The target was the thioredoxin-2-like protein of Diorhabda.

Target sequence: MKILCDRSINIYLNMLVKITDETHMQQQMTEYEQSDQLLVIEFFATWCAPCRAFAPKLAEIAETVPYVPFLLVDVDDCDEIAATYKVMATPYFIFLKRGQVVDKFAGANLEKFKNIIDEHSIAPETVTAVA

Starting nanobody, numbered consecutively along its chain: QVQLVESGGGLVQAGGSLRLSCVVSGSTLRILISGWYRQAPGKQRELVAAINSEGSIKYVDSVKGRFTISKDNAKKTVYLQMNSLKPEDTADYFCNLLLGGKRPLEVWGQGTQVTVSS

The two are predicted to dock like this:
Amino acid sequence: MKILCDRSINIYLNMLVKITDETHMQQQMTEYEQSDQLLVIEFFATWCAPCRAFAPKLAEIAETVPYVPFLLVDVDDCDEIAATYKVMATPYFIFLKRGQVVDKFAGANLEKFKNIIDEHSIAPETVTAVA
Amino acid sequence: QVQLVESGGGLVQAGGSLRLSCVVSGSTLRILISGWYRQAPGKQRELVAAINSEGSIKYVDSVKGRFTISKDNAKKTVYLQMNSLKPEDTADYFCNLLLGGKRPLEVWGQGTQVTVSS
């Protein structure tokens, strides 16, 4: 994918954030309420084999869209958060823009995951600053 | 409106050290990812080092162990400590920032020249 691999967005880092508790989750949600950028939430469990298989693929994708935040929620560590979002299976994905759900699905569907990111993510505008 | 002030470049002998600084002003937006890139004459711009808001760091293989990226969030400054410099490190070095806000904004500095003589 050219936009995901090219030029001024060749930043080979990502914004993966492991959520530690409900307060941390709320801080992240509030941080991105004012942004038009896609916010991705993955609900996972360490005992979930599809989750473990998906993790390296998610990390690779995150590096191609370093401007997209990904919140990683362990359903056992953060059971009240998982209950709030009615998580019934893992991995489970929720995609938000400005606090509104724009898509969601269960299962380790890599193509669907990529398609949603391509559809909703916003590449940064690039400028050269005045020295 | 956003201003980047890059400094610390210059001429140095092989084996020497330089410290690059990139100071951000004119913006209250959060810095999500900071990086240093370099471009030698006739070559494409390449990543040297990057650091994100969570503290994760990446280096290109050719500088690992010699260069260190760091940041000071209070001063909105990004640093690149360059040790054990080689003639192959000669390039224009550019600061790059990804800023948050309503829409993401990528900002490039104008660059600072580093020349390493043998």

Every structure described here, and every rise, fall or lack of change in affinity, is a computed estimate rather than a measurement.

The first mutant combined Asn52Ser in CDR2 with Val107Asp in CDR3. Asn52 had rested against the target's Leu13 and hydrogen-bonded to its backbone at Asn14, while Val107 had lain against the target's Val127 and Ala129. Predicted affinity fell sharply, and the complex could not be modelled reliably. Serine may have been too short to keep the hydrogen bond, and aspartate put a charge beside nonpolar side chains. Either swap could have been responsible.

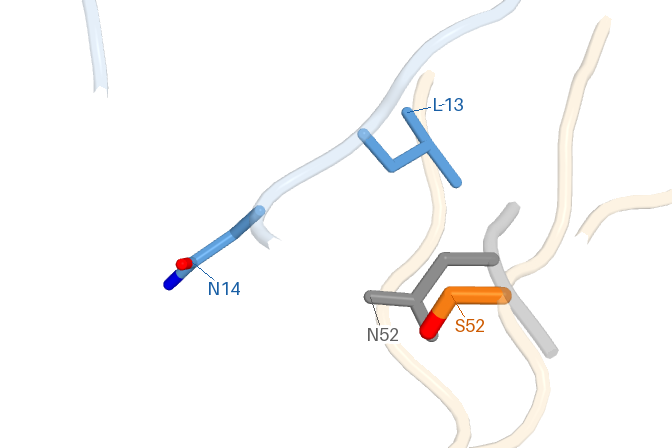
Asn52Ser is shown near the target's Leu13 and Asn14, with the old side chain gray, the new one orange and target residues blue. Dashes in these pictures mark polar contacts in a single prediction; the discussion ignores those that don't recur across predictions.

Still working from the starting design, the next mutant carried two CDR3 swaps, Leu105Tyr and Val107Ala. Leu105 had touched the target's Glu125 and Val127, on the strand that Val107 also contacted. Predicted affinity was lower. Tyrosine kept both of leucine's partners, but alanine only grazed Val127 and no longer reached Ala129. Lost nonpolar contact was a plausible cause, although the tyrosine may also have contributed.

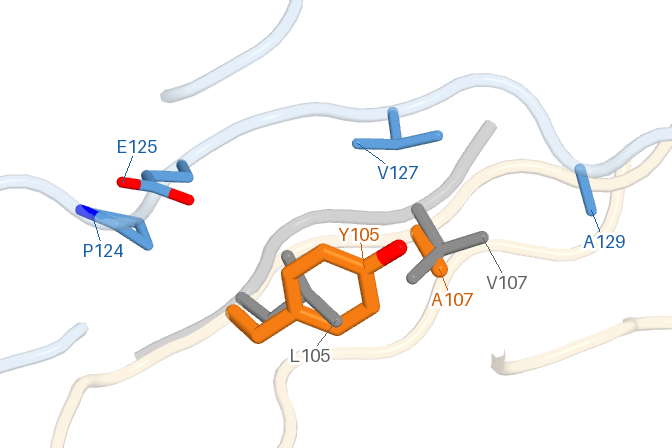
Leu105Tyr and Val107Ala are shown with the target's Pro124, Glu125, Val127 and Ala129.

Ala50Lys in CDR2 was paired with Leu98Pro in CDR3. Ala50 had sat against the target's Leu13, and Leu98 against its Tyr67 and Pro124. The result was a large fall in predicted affinity, with no dependable placement of the binder. A long, charged lysine probably fitted poorly where a methyl group had met leucine, and proline may have distorted the base of CDR3.

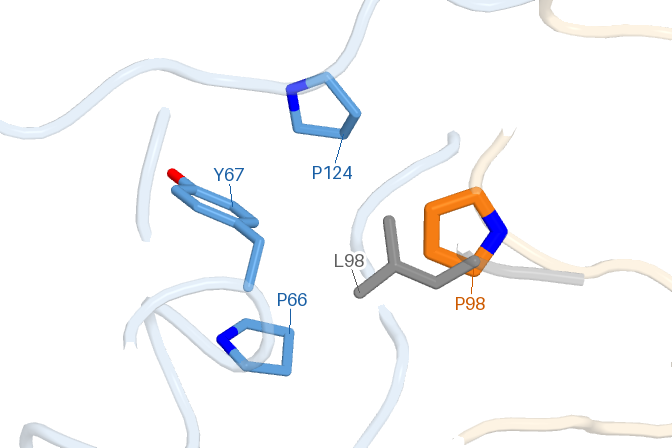
Leu98Pro, laid onto the earlier design's pose, is shown with the target's Pro66, Tyr67 and Pro124.

Another mutant joined Ile33Phe in CDR1 to Leu105Met. Ile33 had nestled among the target's Ile11, Leu13, Met15 and Pro66, and Leu105 had met its Glu125 and Val127. Predicted affinity fell. Phenylalanine retained only Met15, methionine retained only Val127, and the binder's Asn52 lost its backbone hydrogen bond. The rigid ring may have been too bulky for this hydrophobic patch, though its effect could not be separated from the methionine's.

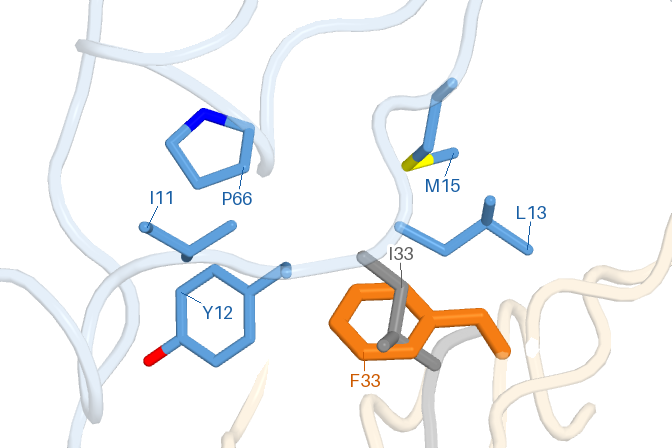
Ile33Phe is shown with the target's Ile11, Tyr12, Leu13, Met15 and Pro66.

The swaps Arg30Lys in CDR1 and Glu54Gln in CDR2 followed. Arg30 had formed a salt bridge with the target's Glu31, and Glu54 had leaned on its Val17. Predicted affinity was essentially unchanged, so the starting design remained the current lead. Lysine preserved the salt bridge and glutamine the Val17 contact, suggesting that the negative charge at binder position 54 mattered little.

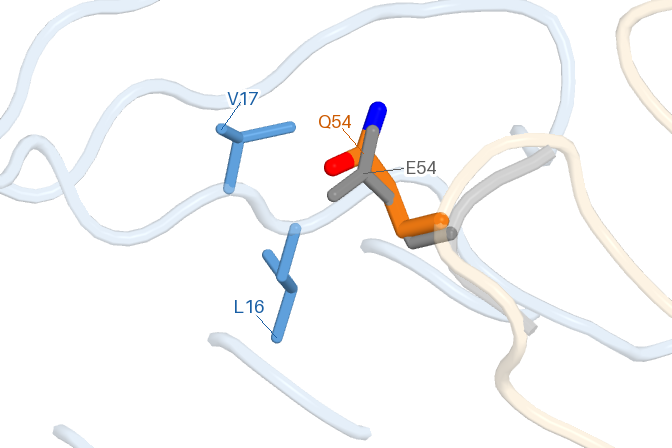
Glu54Gln is shown beside the target's Leu16 and Val17.

Glu54Gln appeared again, now with Leu32Gln and Ile33Met in CDR1. Leu32 had touched the target's Met15, Ile33 the hydrophobic patch around it, and Glu54 its Val17. Predicted affinity held about level, and the swaps were not kept. Gln32 stayed against Met15 and added a hydrogen bond to the target's Gln37, while Gln54 kept Val17. Met33 held Leu13 and Met15 and reached Asn14, but gave up Ile11 and Pro66. Gains and losses may have cancelled.

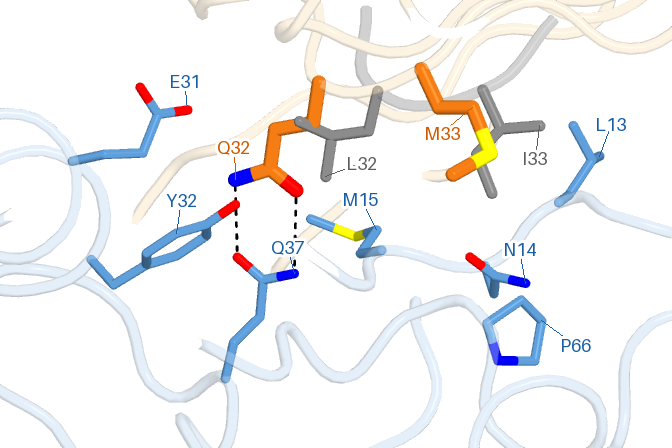
Ile33Met and Leu32Gln are shown with the target's Leu13, Asn14, Met15, Glu31, Tyr32, Gln37 and Pro66.

Neighbouring CDR1 residues changed together in Leu29Arg and Arg30Pro. Leu29 had made no lasting contact with the target, whereas Arg30 had paired with its Glu31. Predicted affinity rose, and this mutant became the current lead. Arg29 found no stable partner and Pro30 merely brushed Glu31, so the contacts did not explain the gain. Proline might have stiffened the loop in a useful shape. The salt bridge, at least, appeared dispensable.

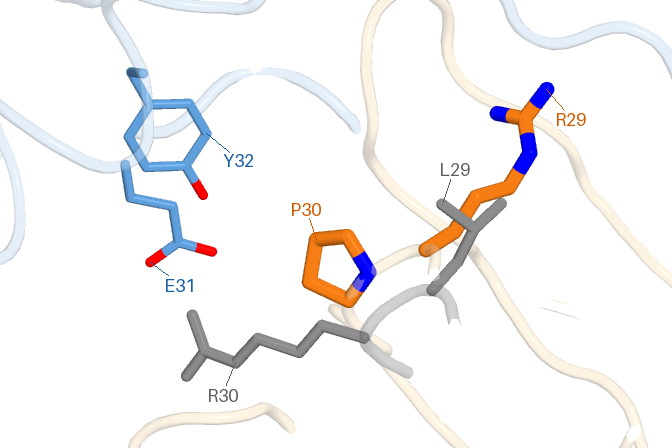
Arg30Pro and Leu29Arg are shown near the target's Glu31 and Tyr32.

On this background came Leu32Asn and Glu54Gly. In the current lead, Leu32 touched the target's Met15, and Glu54 met its Val17 and hydrogen-bonded to its His24. There was little change in predicted affinity, and neither swap was retained. Asparagine still reached Met15, while glycine lost touch with the target. Apparently position 32 could accept a neutral polar residue, and Glu54's contacts contributed little.

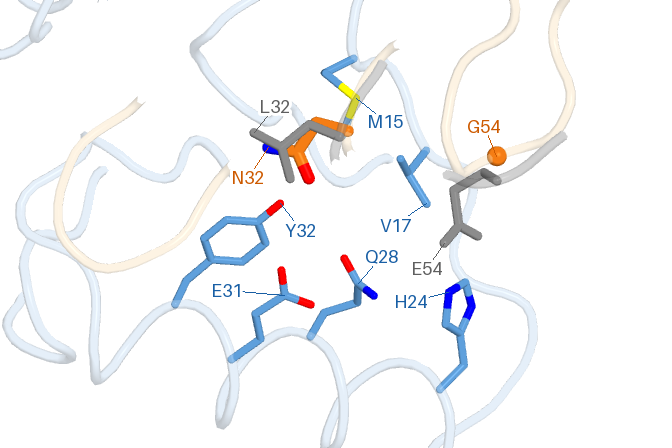
Leu32Asn and Glu54Gly are shown with the target's Met15, Val17, His24, Gln28, Glu31 and Tyr32.

Lys58Leu in CDR2 was combined with Pro104Arg in CDR3. Lys58 had lain along the target's Tyr12, hydrogen-bonded to that residue's backbone and formed a salt bridge with Glu63. Pro104 had fitted against the target's Ile122 and Pro124 and made a backbone hydrogen bond with Glu125. Predicted affinity was far lower, and no trustworthy binding geometry emerged. Leucine could supply neither of lysine's polar interactions, and arginine replaced a compact ring with a flexible, charged chain. Either change might have been enough.

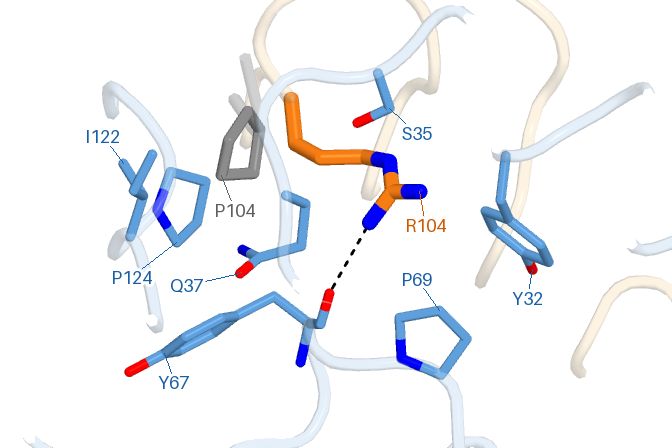
Pro104Arg is shown with the target's Tyr32, Ser35, Gln37, Tyr67, Pro69, Ile122 and Pro124.

The next mutant carried Leu32Glu and Ile33Leu. Leu32 had contacted the target's Met15, and Ile33 its Ile11, Leu13, Asn14, Met15 and Pro66. Predicted affinity fell. Glu32 kept Met15 and hydrogen-bonded to the target's Tyr32, but sat close to the negatively charged Glu31. Leu33 lost Ile11 and Asn14, and several framework contacts disappeared. Charge repulsion, a poorer fit of the differently branched leucine, or both could have accounted for the decline.

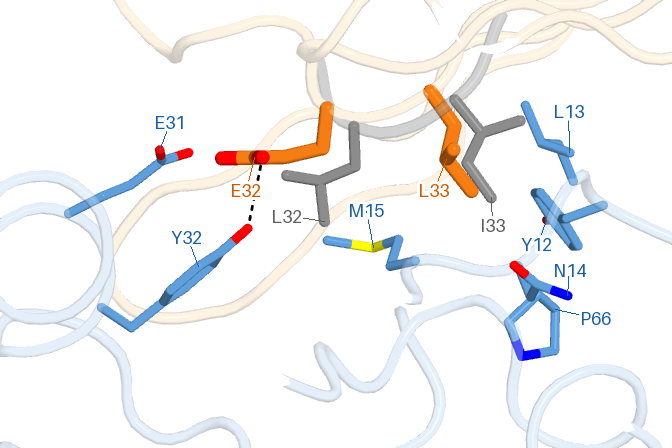
Ile33Leu and Leu32Glu are shown with the target's Tyr12, Leu13, Asn14, Met15, Glu31, Tyr32 and Pro66.

Ala50Tyr, Gly101Ala and Val107Ser were introduced together. Ala50 had touched the target's Leu13, the backbone of Gly101 in CDR3 had hydrogen-bonded to its Ser35, and Val107 had covered its Val127 and Ala129. Predicted affinity fell steeply, leaving the binder's position uncertain. Tyrosine may have crowded Leu13, as lysine might have done earlier. Alanine could have restricted a turn that needed glycine, and serine offered less nonpolar surface than valine. No single swap could be blamed.

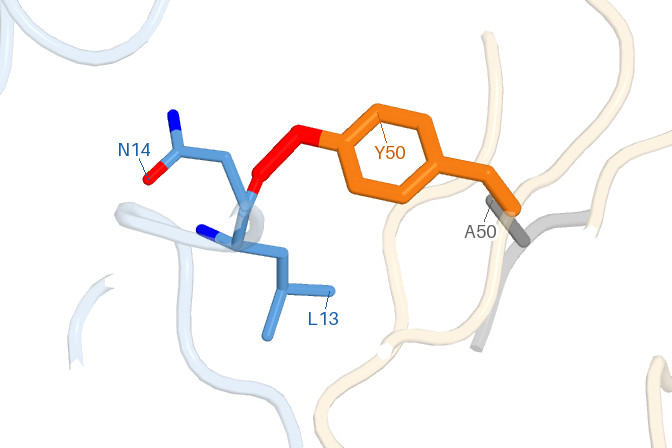
Ala50Tyr is shown near the target's Leu13 and Asn14.

Ser56Asn in CDR2 accompanied Arg103Tyr in CDR3. Ser56 had only skimmed the target's Leu13, while Arg103 had contacted its Ile122 and formed a salt bridge with Asp36. Predicted affinity stayed about the same, and the current lead stood. Asparagine lightly touched Leu13 and Leu16, and tyrosine made only glancing contact with Glu125. Arg103's salt bridge thus seemed to add little, perhaps because exposed ion pairs compete with water.

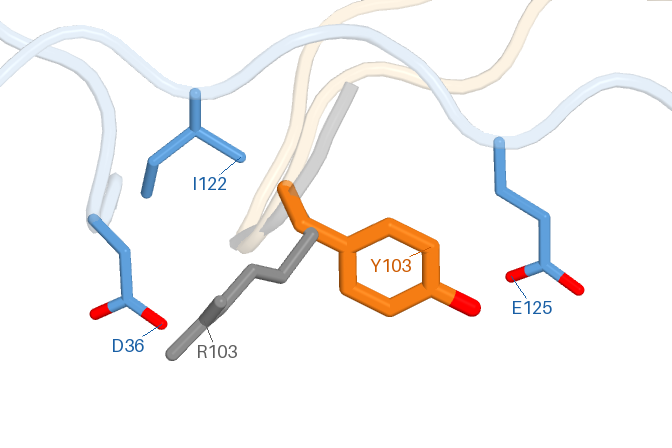
Arg103Tyr is shown with the target's Asp36, Ile122 and Glu125.

Leu32Met was then tested with Lys102Arg in CDR3. Leu32 had met the target's Met15, and Lys102 had rested against its Asp36, with a hydrogen bond between their backbones. Predicted affinity was higher, making this mutant the current lead. Methionine bridged the target's Met15 and Tyr67. Arginine kept the backbone bond, made another to Ser35 and formed a salt bridge with Asp36, despite approaching the target's positive Arg98. Both the longer hydrophobic reach and the new ion pair may have helped.

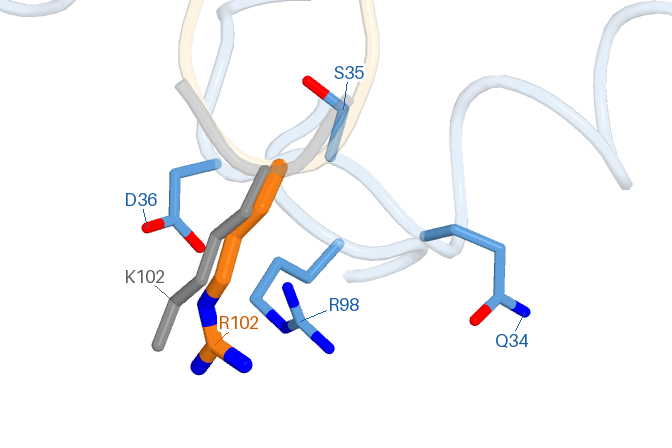
Lys102Arg is shown with the target's Gln34, Ser35, Asp36 and Arg98.

To this design were added Thr28Asn in CDR1, Glu54His in CDR2 and Glu106His in CDR3. Thr28 had had no regular target partner, and Glu54 had touched the target's Val17. Glu106 had lain against the target's Pro124 and Thr126, hydrogen-bonding to Thr126 and, backbone to backbone, to Glu125 and Val127. Predicted affinity rose again, and all three swaps passed into the current lead. Asn28 remained out of contact, while His54 added Met15. His106 preserved glutamate's interactions and also reached the target's Ile9 and Ile11. Largely neutral rings probably suited these nonpolar neighbours better than carboxylates had, though no swap was tested alone.

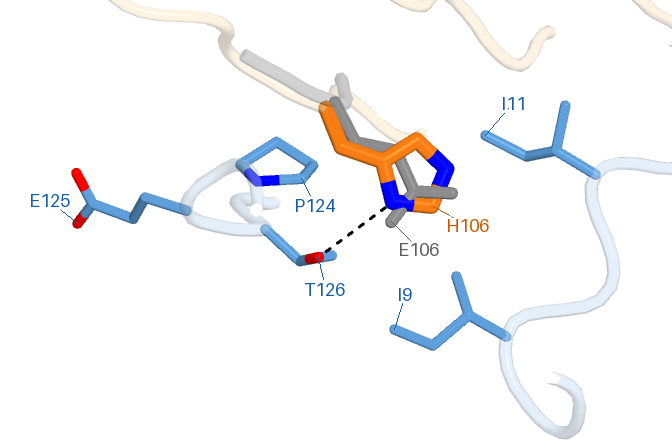
Glu106His is shown with the target's Ile9, Ile11, Pro124, Glu125 and Thr126.

Pro30Arg, Met32Leu and His106Glu restored starting residues. Pro30 had grazed the target's Glu31, Met32 had spanned its Met15 and Tyr67, and His106 had reached from the Thr126 strand to its Ile9 and Ile11. Predicted affinity fell, so the reversions were discarded. Arg30 regained its salt bridge, but Leu32 lost Tyr67 and Glu106 lost both isoleucines. The ion pair apparently could not compensate for the reduced hydrophobic contact.

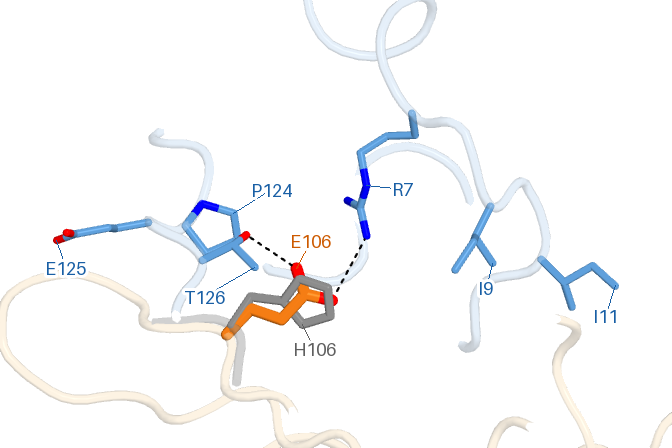
His106Glu is shown with the target's Arg7, Ile9, Ile11, Pro124, Glu125 and Thr126.

His106Glu was also paired with Met32Glu, replacing the residues that touched the target's Ile9 and Ile11 and its Met15 and Tyr67, respectively. Predicted affinity was lower than the current lead's. Glu106 again lost the isoleucines. Glu32 hydrogen-bonded to the target's Tyr32 but lost Tyr67 and sat near Glu31, the same charge clash seen with Leu32Glu. The repeated pattern suggested that both sites disfavored glutamate, although their separate costs were unknown.

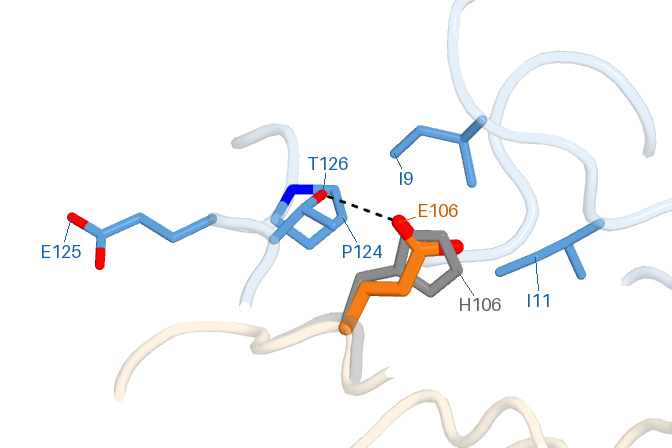
His106Glu is shown with the target's Ile9, Ile11, Pro124, Glu125 and Thr126.

The best design overall carried Thr28Asn, Leu29Arg, Arg30Pro, Leu32Met, Glu54His, Lys102Arg and Glu106His. Its interface was modelled with confidence, and its predicted affinity was far higher than the starting nanobody's.

Final sequence: QVQLVESGGGLVQAGGSLRLSCVVSGSNRPIMISGWYRQAPGKQRELVAAINSHGSIKYVDSVKGRFTISKDNAKKTVYLQMNSLKPEDTADYFCNLLLGGRRPLHVWGQGTQVTVSS

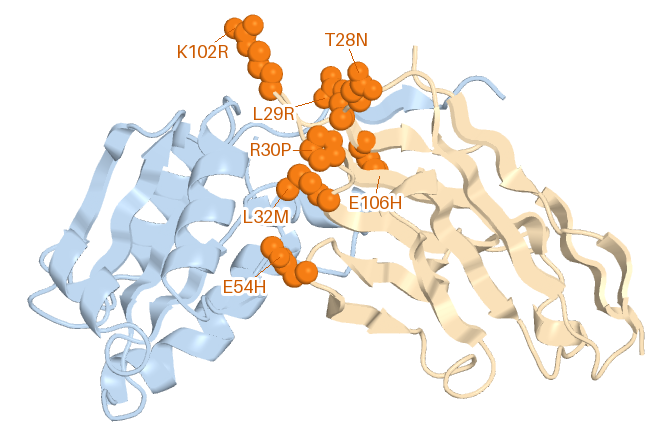
The whole final complex is shown with the target pale blue, the binder pale orange and the side chains that differ from the start as orange spheres.

Taken together, the predictions favored a binder that paired its backbone with the target's C-terminal stretch, from Glu125 to Val130, through positions 106 and 108 and framework residues 2 and 4. Alongside this pairing, they favored a nonpolar valine at binder position 107 and histidine at 106, within reach of the target's Ile9 and Ile11. The target's hydrophobic surface of Ile11, Leu13, Met15, Pro66, Tyr67 and Pro124 was best matched by the binder's Met32, Ile33, small Ala50, His54, Leu98 and Pro104. The favored polar contacts ran from binder Asn52 to the target's Asn14 backbone, Lys58 to Tyr12 and Glu63, Gly101 to Ser35, and Arg102 to Asp36. Salt bridges from binder positions 30 and 103 appeared optional, and proline at 30 accompanied a gain.

Because the swaps came in groups, the warnings applied to combinations rather than to proven single causes. The predictions disfavored mutants with glutamate at binder position 32 or 106, a large residue at 50, phenylalanine or leucine at 33, proline at 98, or a smaller or polar residue in place of Val107, as well as the mutant that gave up both Lys58 and Pro104.